# Reshaping a minibinder against an Ignavibacteria antitoxin subunit

The target was the antitoxin subunit of a toxin-antitoxin system from unclassified Ignavibacteria, possibly just one domain of it. The site was mostly helical, mixing hydrophobic and charged side chains with some loop residues alongside. All structures and binding outcomes here came from computation, and none from experiment.

Target sequence: MSKEIIAEKIDLILESISIIHERMSKINSADQFVSSPFGIMLLDSIVIRLQIIGEQTKGIDKLDKLLLPKFPSVEWNKIMRLRDLISHHYEDIDYEDIDYEIVFQICKNELPRLTNELQKIKLELRDT

Starting binder, 89 residues: MLTQAELRAQRRADIEAAYDPETGRFRPSYTPERFAAFVERLREQFGPSLPINEVFRRVARELRAAGRPDLALALTDRLMDYYLERQSR

Here is the predicted structure of the unmutated complex.
């Protein structure tokens, strides 16, 4: 049933947000992402979780095209394209340049709103 | 001569052996000492001049290309735990 699959995808997104929140607690500025080997590892770990959030959101939208638009306080297209927003890939040398300032802003400003809206969606799925 | 495809398959098999599909993470029995040894093997395979974060980005990318994003995620989480433990006093 689509509702159960969608709920599972929401849970994966919420898990990823929780892990990102824990990792963000290790720093207090975007520059710390690039000031040490630990910061760089922290950044990379957060980026893979943001990619998962985008992929799972696309999966929800594919399963029910009418669901996410009911909750317009999140810019869902932005969430679905997180990989493109936060990175540039240099094909010549197989290198990826992460925009760590954008990553910091997304984690601080966008993910709490996403959490709130996903919890509302879970309630709607249960009631319908 | 050892091919790149054989090296990728070896890395995937090593990670899969450590992976617990029930939790989506490395098994608790996979000790920090074993993980440190794995990190050193990766450094040897990719060369000393490549920063360790780039080594792990490449391994994660190859796992995703092989249809195993679950292993890529588990590896990334385990590496993060490794560096967090080394920062603890």
């Amino acid at each position: 049933m689509s509702k159960e699959i969608i709920a599972e995808k929401i849970d994966l997104i919420l898990e990823s947000i929780s892990i990102i929140h824990e990792r963000m607690s290790k720093i207090n500025s975007a520059d710390q992402f690039v000031s040490s080997p630990f910061g760089i590892m922290l950044l990379d770990s957060i980026v893979i979780r943001l990619q998962i959030i985008g992929e799972q959101t696309k999966g929800i939208d594919k399963l029910d095209k009418l669901l996410l638009p009911k909750f317009p306080s999140v810019e869902w297209n932005k969430i679905m394209r997180l990989r493109d927003l936060i990175s540039h890939h240099y094909e010549d040398i197989d290198y990826e340049d992460i925009d760590y300032e954008i990553v910091f802003q997304i984690c601080k400003n966008e993910l709490p709103r996403l959490t709130n809206e996903l919890q509302k969606i879970k309630l709607e799925l249960r009631d319908t | 001569m050892l091919t790149q495809a054989e090296l990728r398959a070896q890395r995937r098999a090593d990670i899969e052996a450590a992976y617990d599909p029930e939790t989506g993470r490395f098994r608790p029995s996979y000790t920090p000492e074993r993980f440190a040894a794995f990190v050193e093997r990766l450094r040897e395979q990719f060369g000393p001049s490549l920063p360790i974060n780039e080594v792990f980005r490449r391994v994660a990318r190859e796992l995703r290309a092989a249809g195993r994003p679950d292993l890529a995620l588990a590896l990334t989480d385990r590496l993060m735990d490794y560096y967090l433990e080394r920062q603890s006093r």

The binder met the site with helix 3, including N53, R57 and R61, and helix 4, from L73 to Q87. Each mutant was built on the running best, initially this design, and compared with it. Replacements always refer to the binder, and the residues they contact belong to the target unless stated otherwise.

## E54T and Q87Y

E54 on helix 3 grazed Y95, and Q87 near the end of helix 4 rested on F38. The mutant came out behind in the prediction and was dropped. It could not be placed reliably on the target, so neither replacement could be blamed individually.

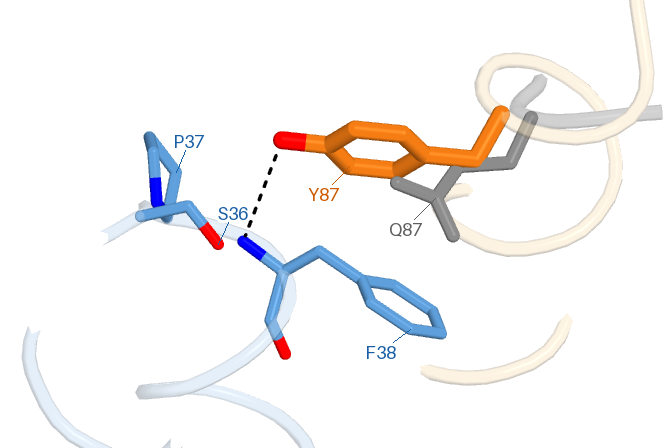
Q87Y near target S36, P37 and F38, with the old side chain gray, the new one orange and target residues blue. In every panel, a dashed line is a polar contact in that particular model; the discussion ignores those that don't recur across predictions.

## T76L and M80Q

In mid-helix 4, T76 lay against S45 and I48, while M80 reached R23, F38, M41 and L42. The calculation disfavored this pair and left the binding mode uncertain. Glutamine may have been too polar for methionine's largely hydrophobic surroundings, or leucine too bulky at 76.

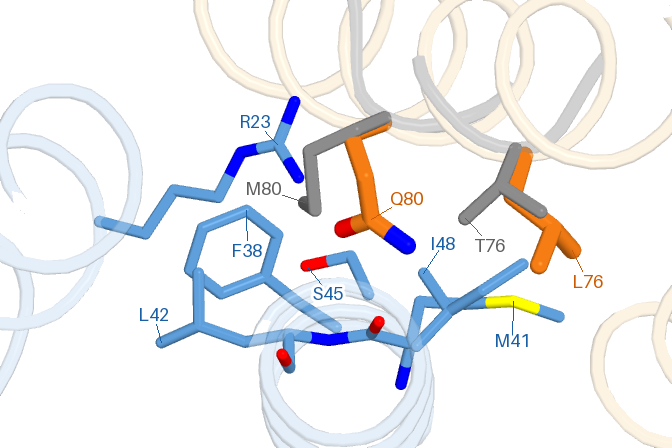
M80Q and T76L, overlaid on the earlier pose, with target R23, F38, M41, L42, S45 and I48.

## L73A, T76D and D77S

L73 leaned on R49 and I52, T76 on S45 and I48, and D77 formed salt bridges with R23 and R49. This mutant was expected to be a weaker binder and was discarded. No dependable complex emerged, plausibly because it gave up both hydrophobic bulk and the charge at 77 while putting an acid beside I48.

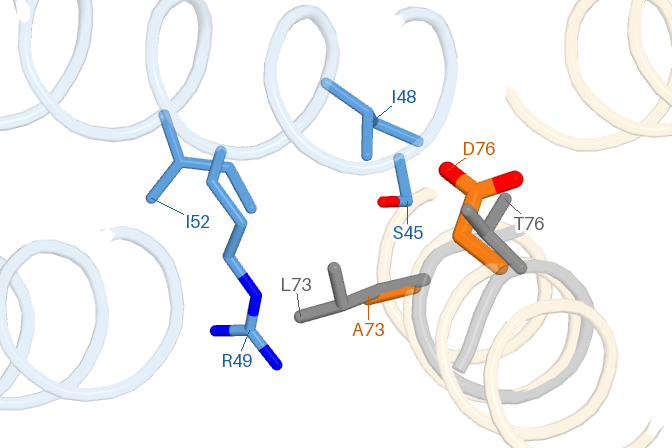
T76D and L73A, overlaid on the earlier pose, with target S45, I48, R49 and I52.

## R57M, R61S and L84F

R57 lay against D44 in a salt bridge, R61 paired with D94 and E96, and L84 touched K26 and F38. Together the replacements were expected to hurt, and the starting design stayed. The pose was unresolved, though removing positive charge opposite an acidic surface was a possible cause.

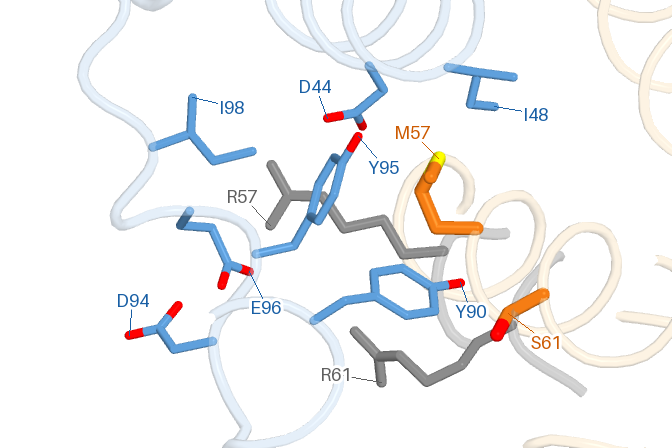
R57M and R61S with target D44, I48, Y90, D94, Y95, E96 and I98.

## L79F and Q87M

These helix 4 positions contacted M41 and F38, respectively. The mutant fell behind in the prediction and was not kept. Both new side chains seemed chemically suited to those nonpolar partners, and without a trustworthy pose the loss went unexplained.

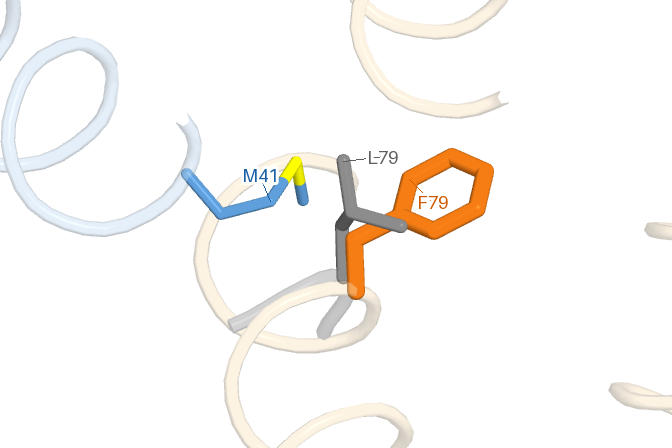
L79F beside target M41.

## N53Y and Q87L

N53 on helix 3 sat against I40 and M41, and Q87 against F38. The calculation favored this mutant, which became the running best. Y53 kept asparagine's partners and added P37, while L87 remained on F38. Replacing polar amides probably covered this hydrophobic patch better, although the credit could not be divided.

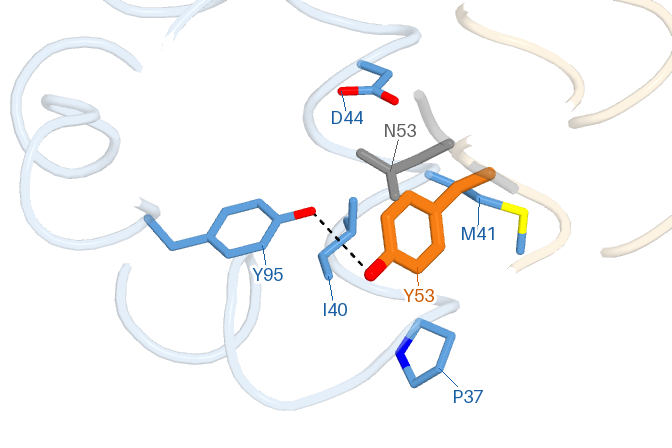
N53Y with target P37, I40, M41, D44 and Y95.

## R57E, D77N and L84K

R57 had paired with D44, D77 with R23 and R49, and L84 had touched K26 and F38. Expected to be a much weaker binder, this mutant was rejected. It had no reliable placement. Charge offered a likely reason: glutamate would face D44, lysine would approach K26, and asparagine could not form salt bridges.

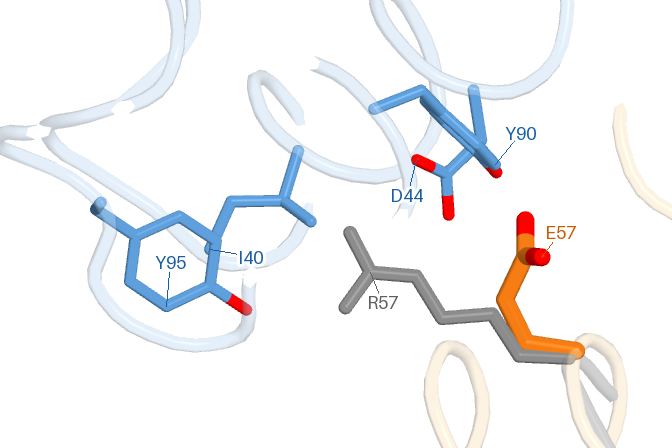
R57E, overlaid on the earlier pose, with target I40, D44, Y90 and Y95.

## D77T, D81A and Y83F

On helix 4, D77 bridged R23 and R49, D81 had no lasting contact, and Y83 rested on M41. The combination came out far behind in the prediction and was set aside. With the pose in doubt, losing the acid at 77 was the leading suspect, though never tested alone.

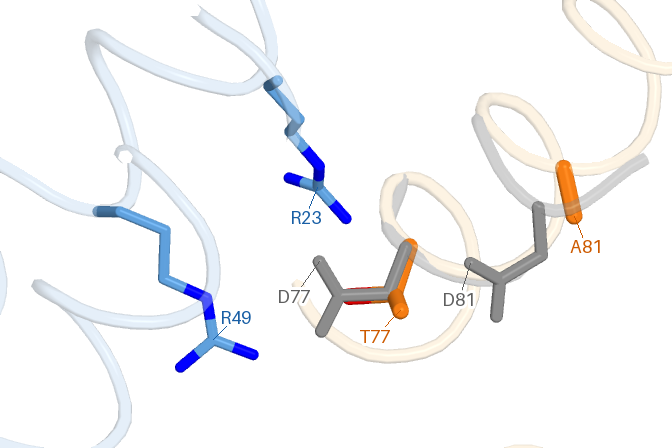
D77T and D81A, overlaid on the earlier pose, with target R23 and R49.

## E62R and D77E

E62 on helix 3 made no steady contact, whereas D77 engaged R23 and R49. The pair was disfavored by the calculation, leaving the running best unchanged. Glutamate preserved the charge at 77 with a longer reach, yet no convincing complex formed, and the contacts offered no explanation.

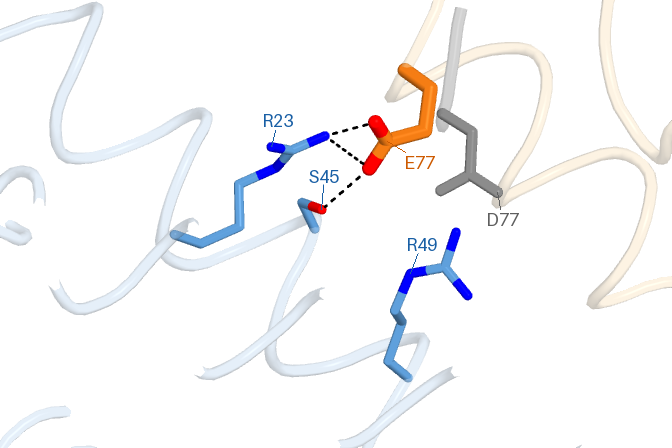
D77E with target R23, S45 and R49.

## L73D, T76P and D77A

The original residues covered R49 and I52, covered S45 and I48, and bridged R23 and R49, respectively. These replacements were expected to hurt greatly and were abandoned. The binder found no definite position. Proline probably disrupted helix 4, compounding the loss of leucine's packing and the salt bridges at 77.

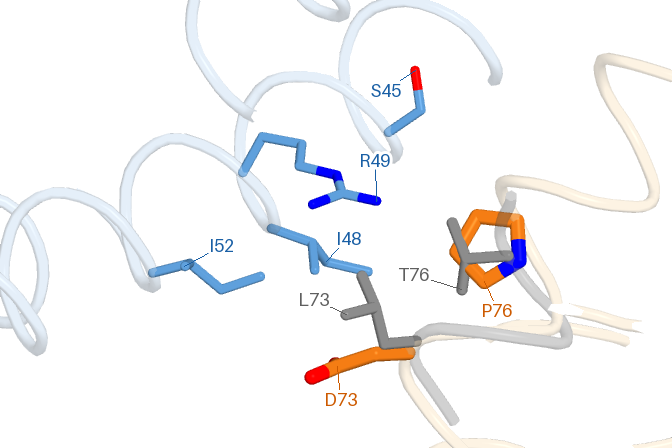
T76P and L73D, overlaid on the earlier pose, with target S45, I48, R49 and I52.

## E54R and T76S

E54 only brushed Y95, and T76 sat on S45 and I48. The prediction put this mutant behind, so it was not retained. Its pose was unreliable. Threonine's methyl group may have mattered for packing, but the charge reversal at 54 could equally have been responsible.

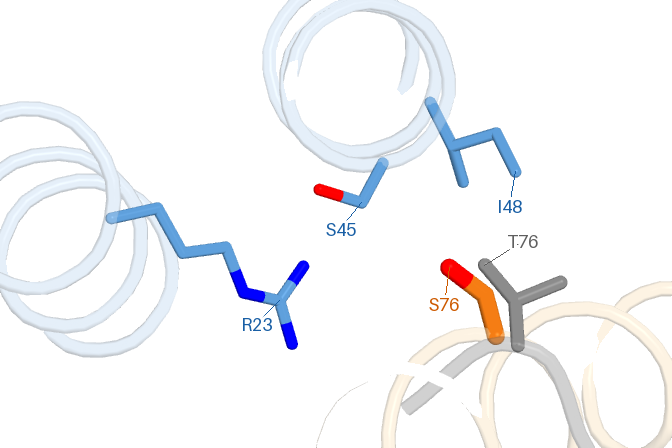
T76S with target R23, S45 and I48.

## R61F, E62R and D77E

In the running best, R61 no longer held its initial salt bridges or any steady contact. E62 was also unengaged, while D77 paired with R23 and R49. This mutant came out far ahead in the prediction and became the running best.

The pose shifted. F61 lay against H89, E91, D94 and E96, R62 paired with D94, and E77 kept both arginines while hydrogen bonding to S45. The binder's R64 gained contacts with I48, Q51 and E96, and its R25 moved away from R49, although M80 lost some packing. Because E62R and D77E had been disfavored without it, R61F made the difference in this background, probably by supplying a broad packing surface where arginine had been idle.

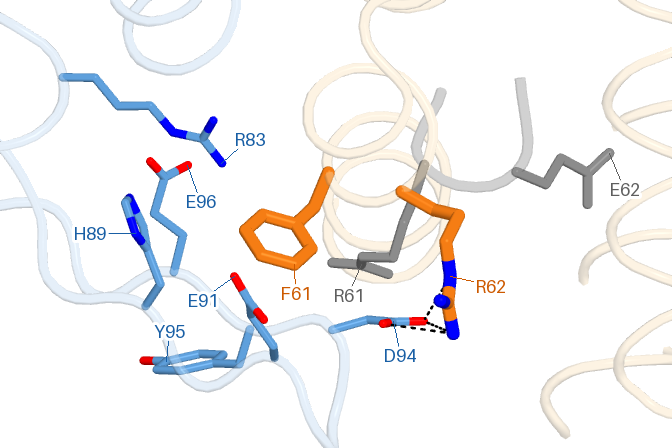
R61F and E62R with target R83, H89, E91, D94, Y95 and E96.

## R64A, L79G and Y82E

R64 on helix 3 touched I48, hydrogen bonded to Q51 and paired with E96, but also lay near the positive R83. On helix 4, L79 contacted M41 and Y82 had no steady partner. Predicted binding was essentially unchanged, so the running best stayed.

A64 bonded to Q51 through the backbone, G79 scarcely reached M41, and E82 remained unengaged. F61 traded H89, D94 and E96 for D44, while the binder's F56 reached M41 and R57 reached Y95. Gains and losses apparently cancelled.

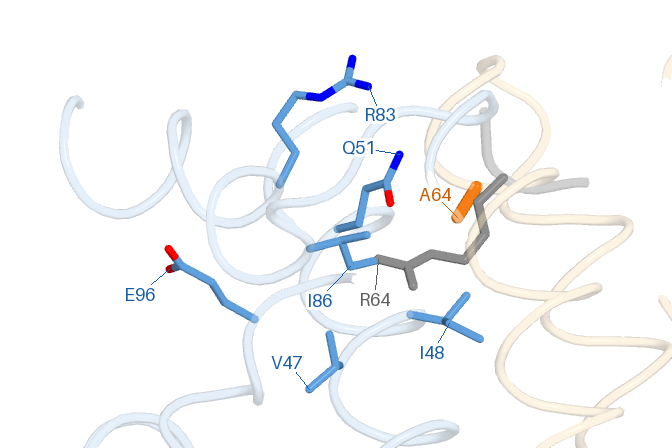
R64A with target V47, I48, Q51, R83, I86 and E96.

## R64A and L79G

This mutant again replaced R64, which contacted I48, Q51 and E96 near R83, and L79, which touched M41, but it retained Y82. It was expected to be a stronger binder and became the running best.

A64 again made the backbone bond to Q51, and G79 only skimmed M41. F61 left D94 and E96 for D44 and I48, R62 lost its salt bridge, and the binder's R25 approached the like-charged R23. Shortening residue 64 may have relieved repulsion from R83 and opened I48 to F61, though L79G could also have contributed. Comparison with the previous mutant showed that Y82E had erased the predicted gain, for reasons its contacts did not reveal.

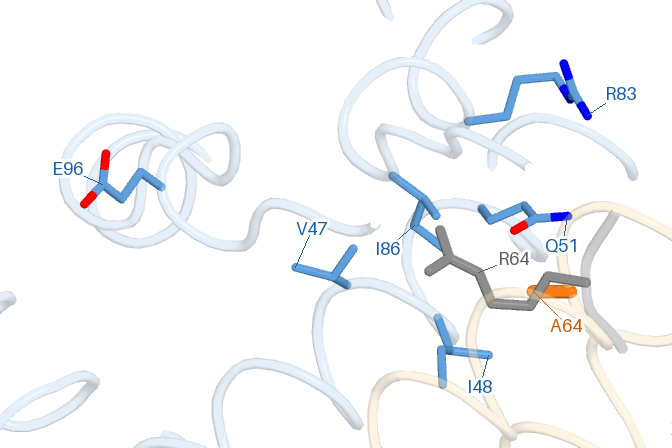
R64A with target V47, I48, Q51, R83, I86 and E96.

## R57M and Y83M

R57 now lay along D44 and Y95, salt bridging to D44, and the binder's Y83 covered P37 and M41. The calculation strongly disfavored the pair, and neither was kept. M57 preserved the packing but not the salt bridge, while M83 barely reached P37 and lost M41. F61 gained V47, and L73 lost S45. Methionine apparently could not supply arginine's charge, tyrosine's broad ring, or both.

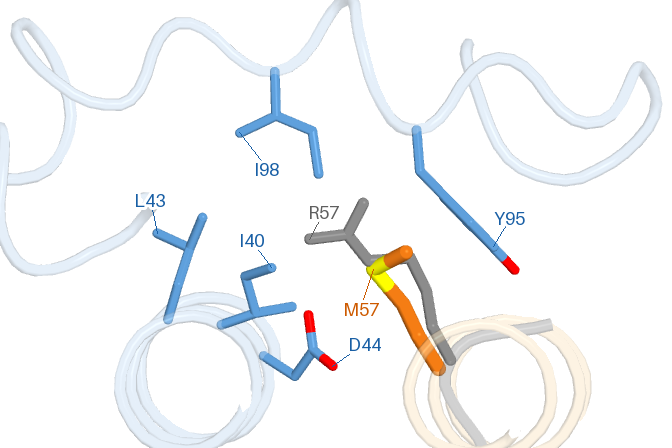
R57M with target I40, L43, D44, Y95 and I98.

## F61R and A72F

F61 was nestled among D44, I48, I86 and I98, and A72 on helix 4 touched I48. Expected to be a far weaker binder, this mutant was discarded. No credible pose remained. Arginine likely suited the mostly hydrophobic pocket poorly, and a ring at 72 may have crowded I48.

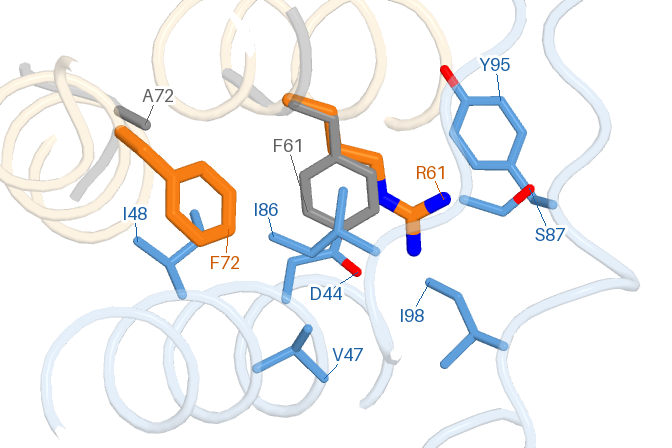
F61R and A72F, overlaid on the earlier pose, with target D44, V47, I48, I86, S87, Y95 and I98.

## The final design

The best design overall carried N53Y, R61F, E62R, R64A, D77E, L79G and Q87L. It came out far ahead of the start in the prediction, with a confidently modelled interface.

Final sequence: MLTQAELRAQRRADIEAAYDPETGRFRPSYTPERFAAFVERLREQFGPSLPIYEVFRRVAFRLAAAGRPDLALALTERGMDYYLERLSR

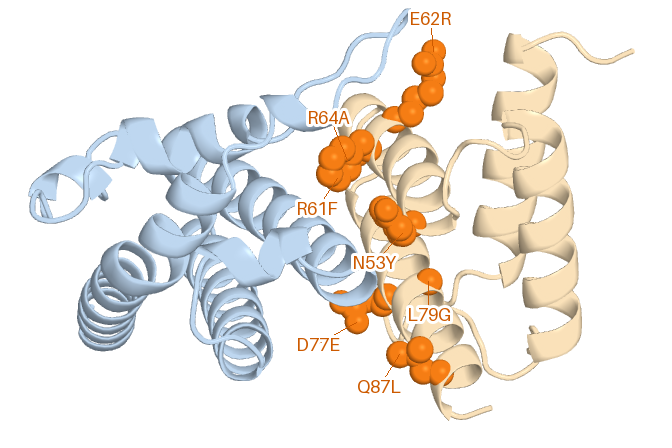
The final complex, with the target pale blue, the binder pale orange and side chains that differ from the start as orange spheres.

## What this target wanted

The predictions favored hydrophobic coverage of the target's P37, F38, I40 and M41, supplied by binder Y53, M80, Y83 and L84. They also favored an aromatic at binder position 61, which ended up against I48, I86 and I98, with compact A72 and T76 and hydrophobic L73 along the neighboring target helix. Small residues at 64 and 79 were favored as a pair. R62 and L87 made no steady contacts in the final complex, leaving their value uncertain.

The favored designs all kept arginine at 57, facing the target's D44, and an acid at 77, facing R23 and R49. The calculations argued against removing those charges, putting polar residues at 73 or 80, placing proline within helix 4, or introducing glutamate at 82. Most of these warnings rested on combined replacements, so they applied more firmly to the combinations than to any single position.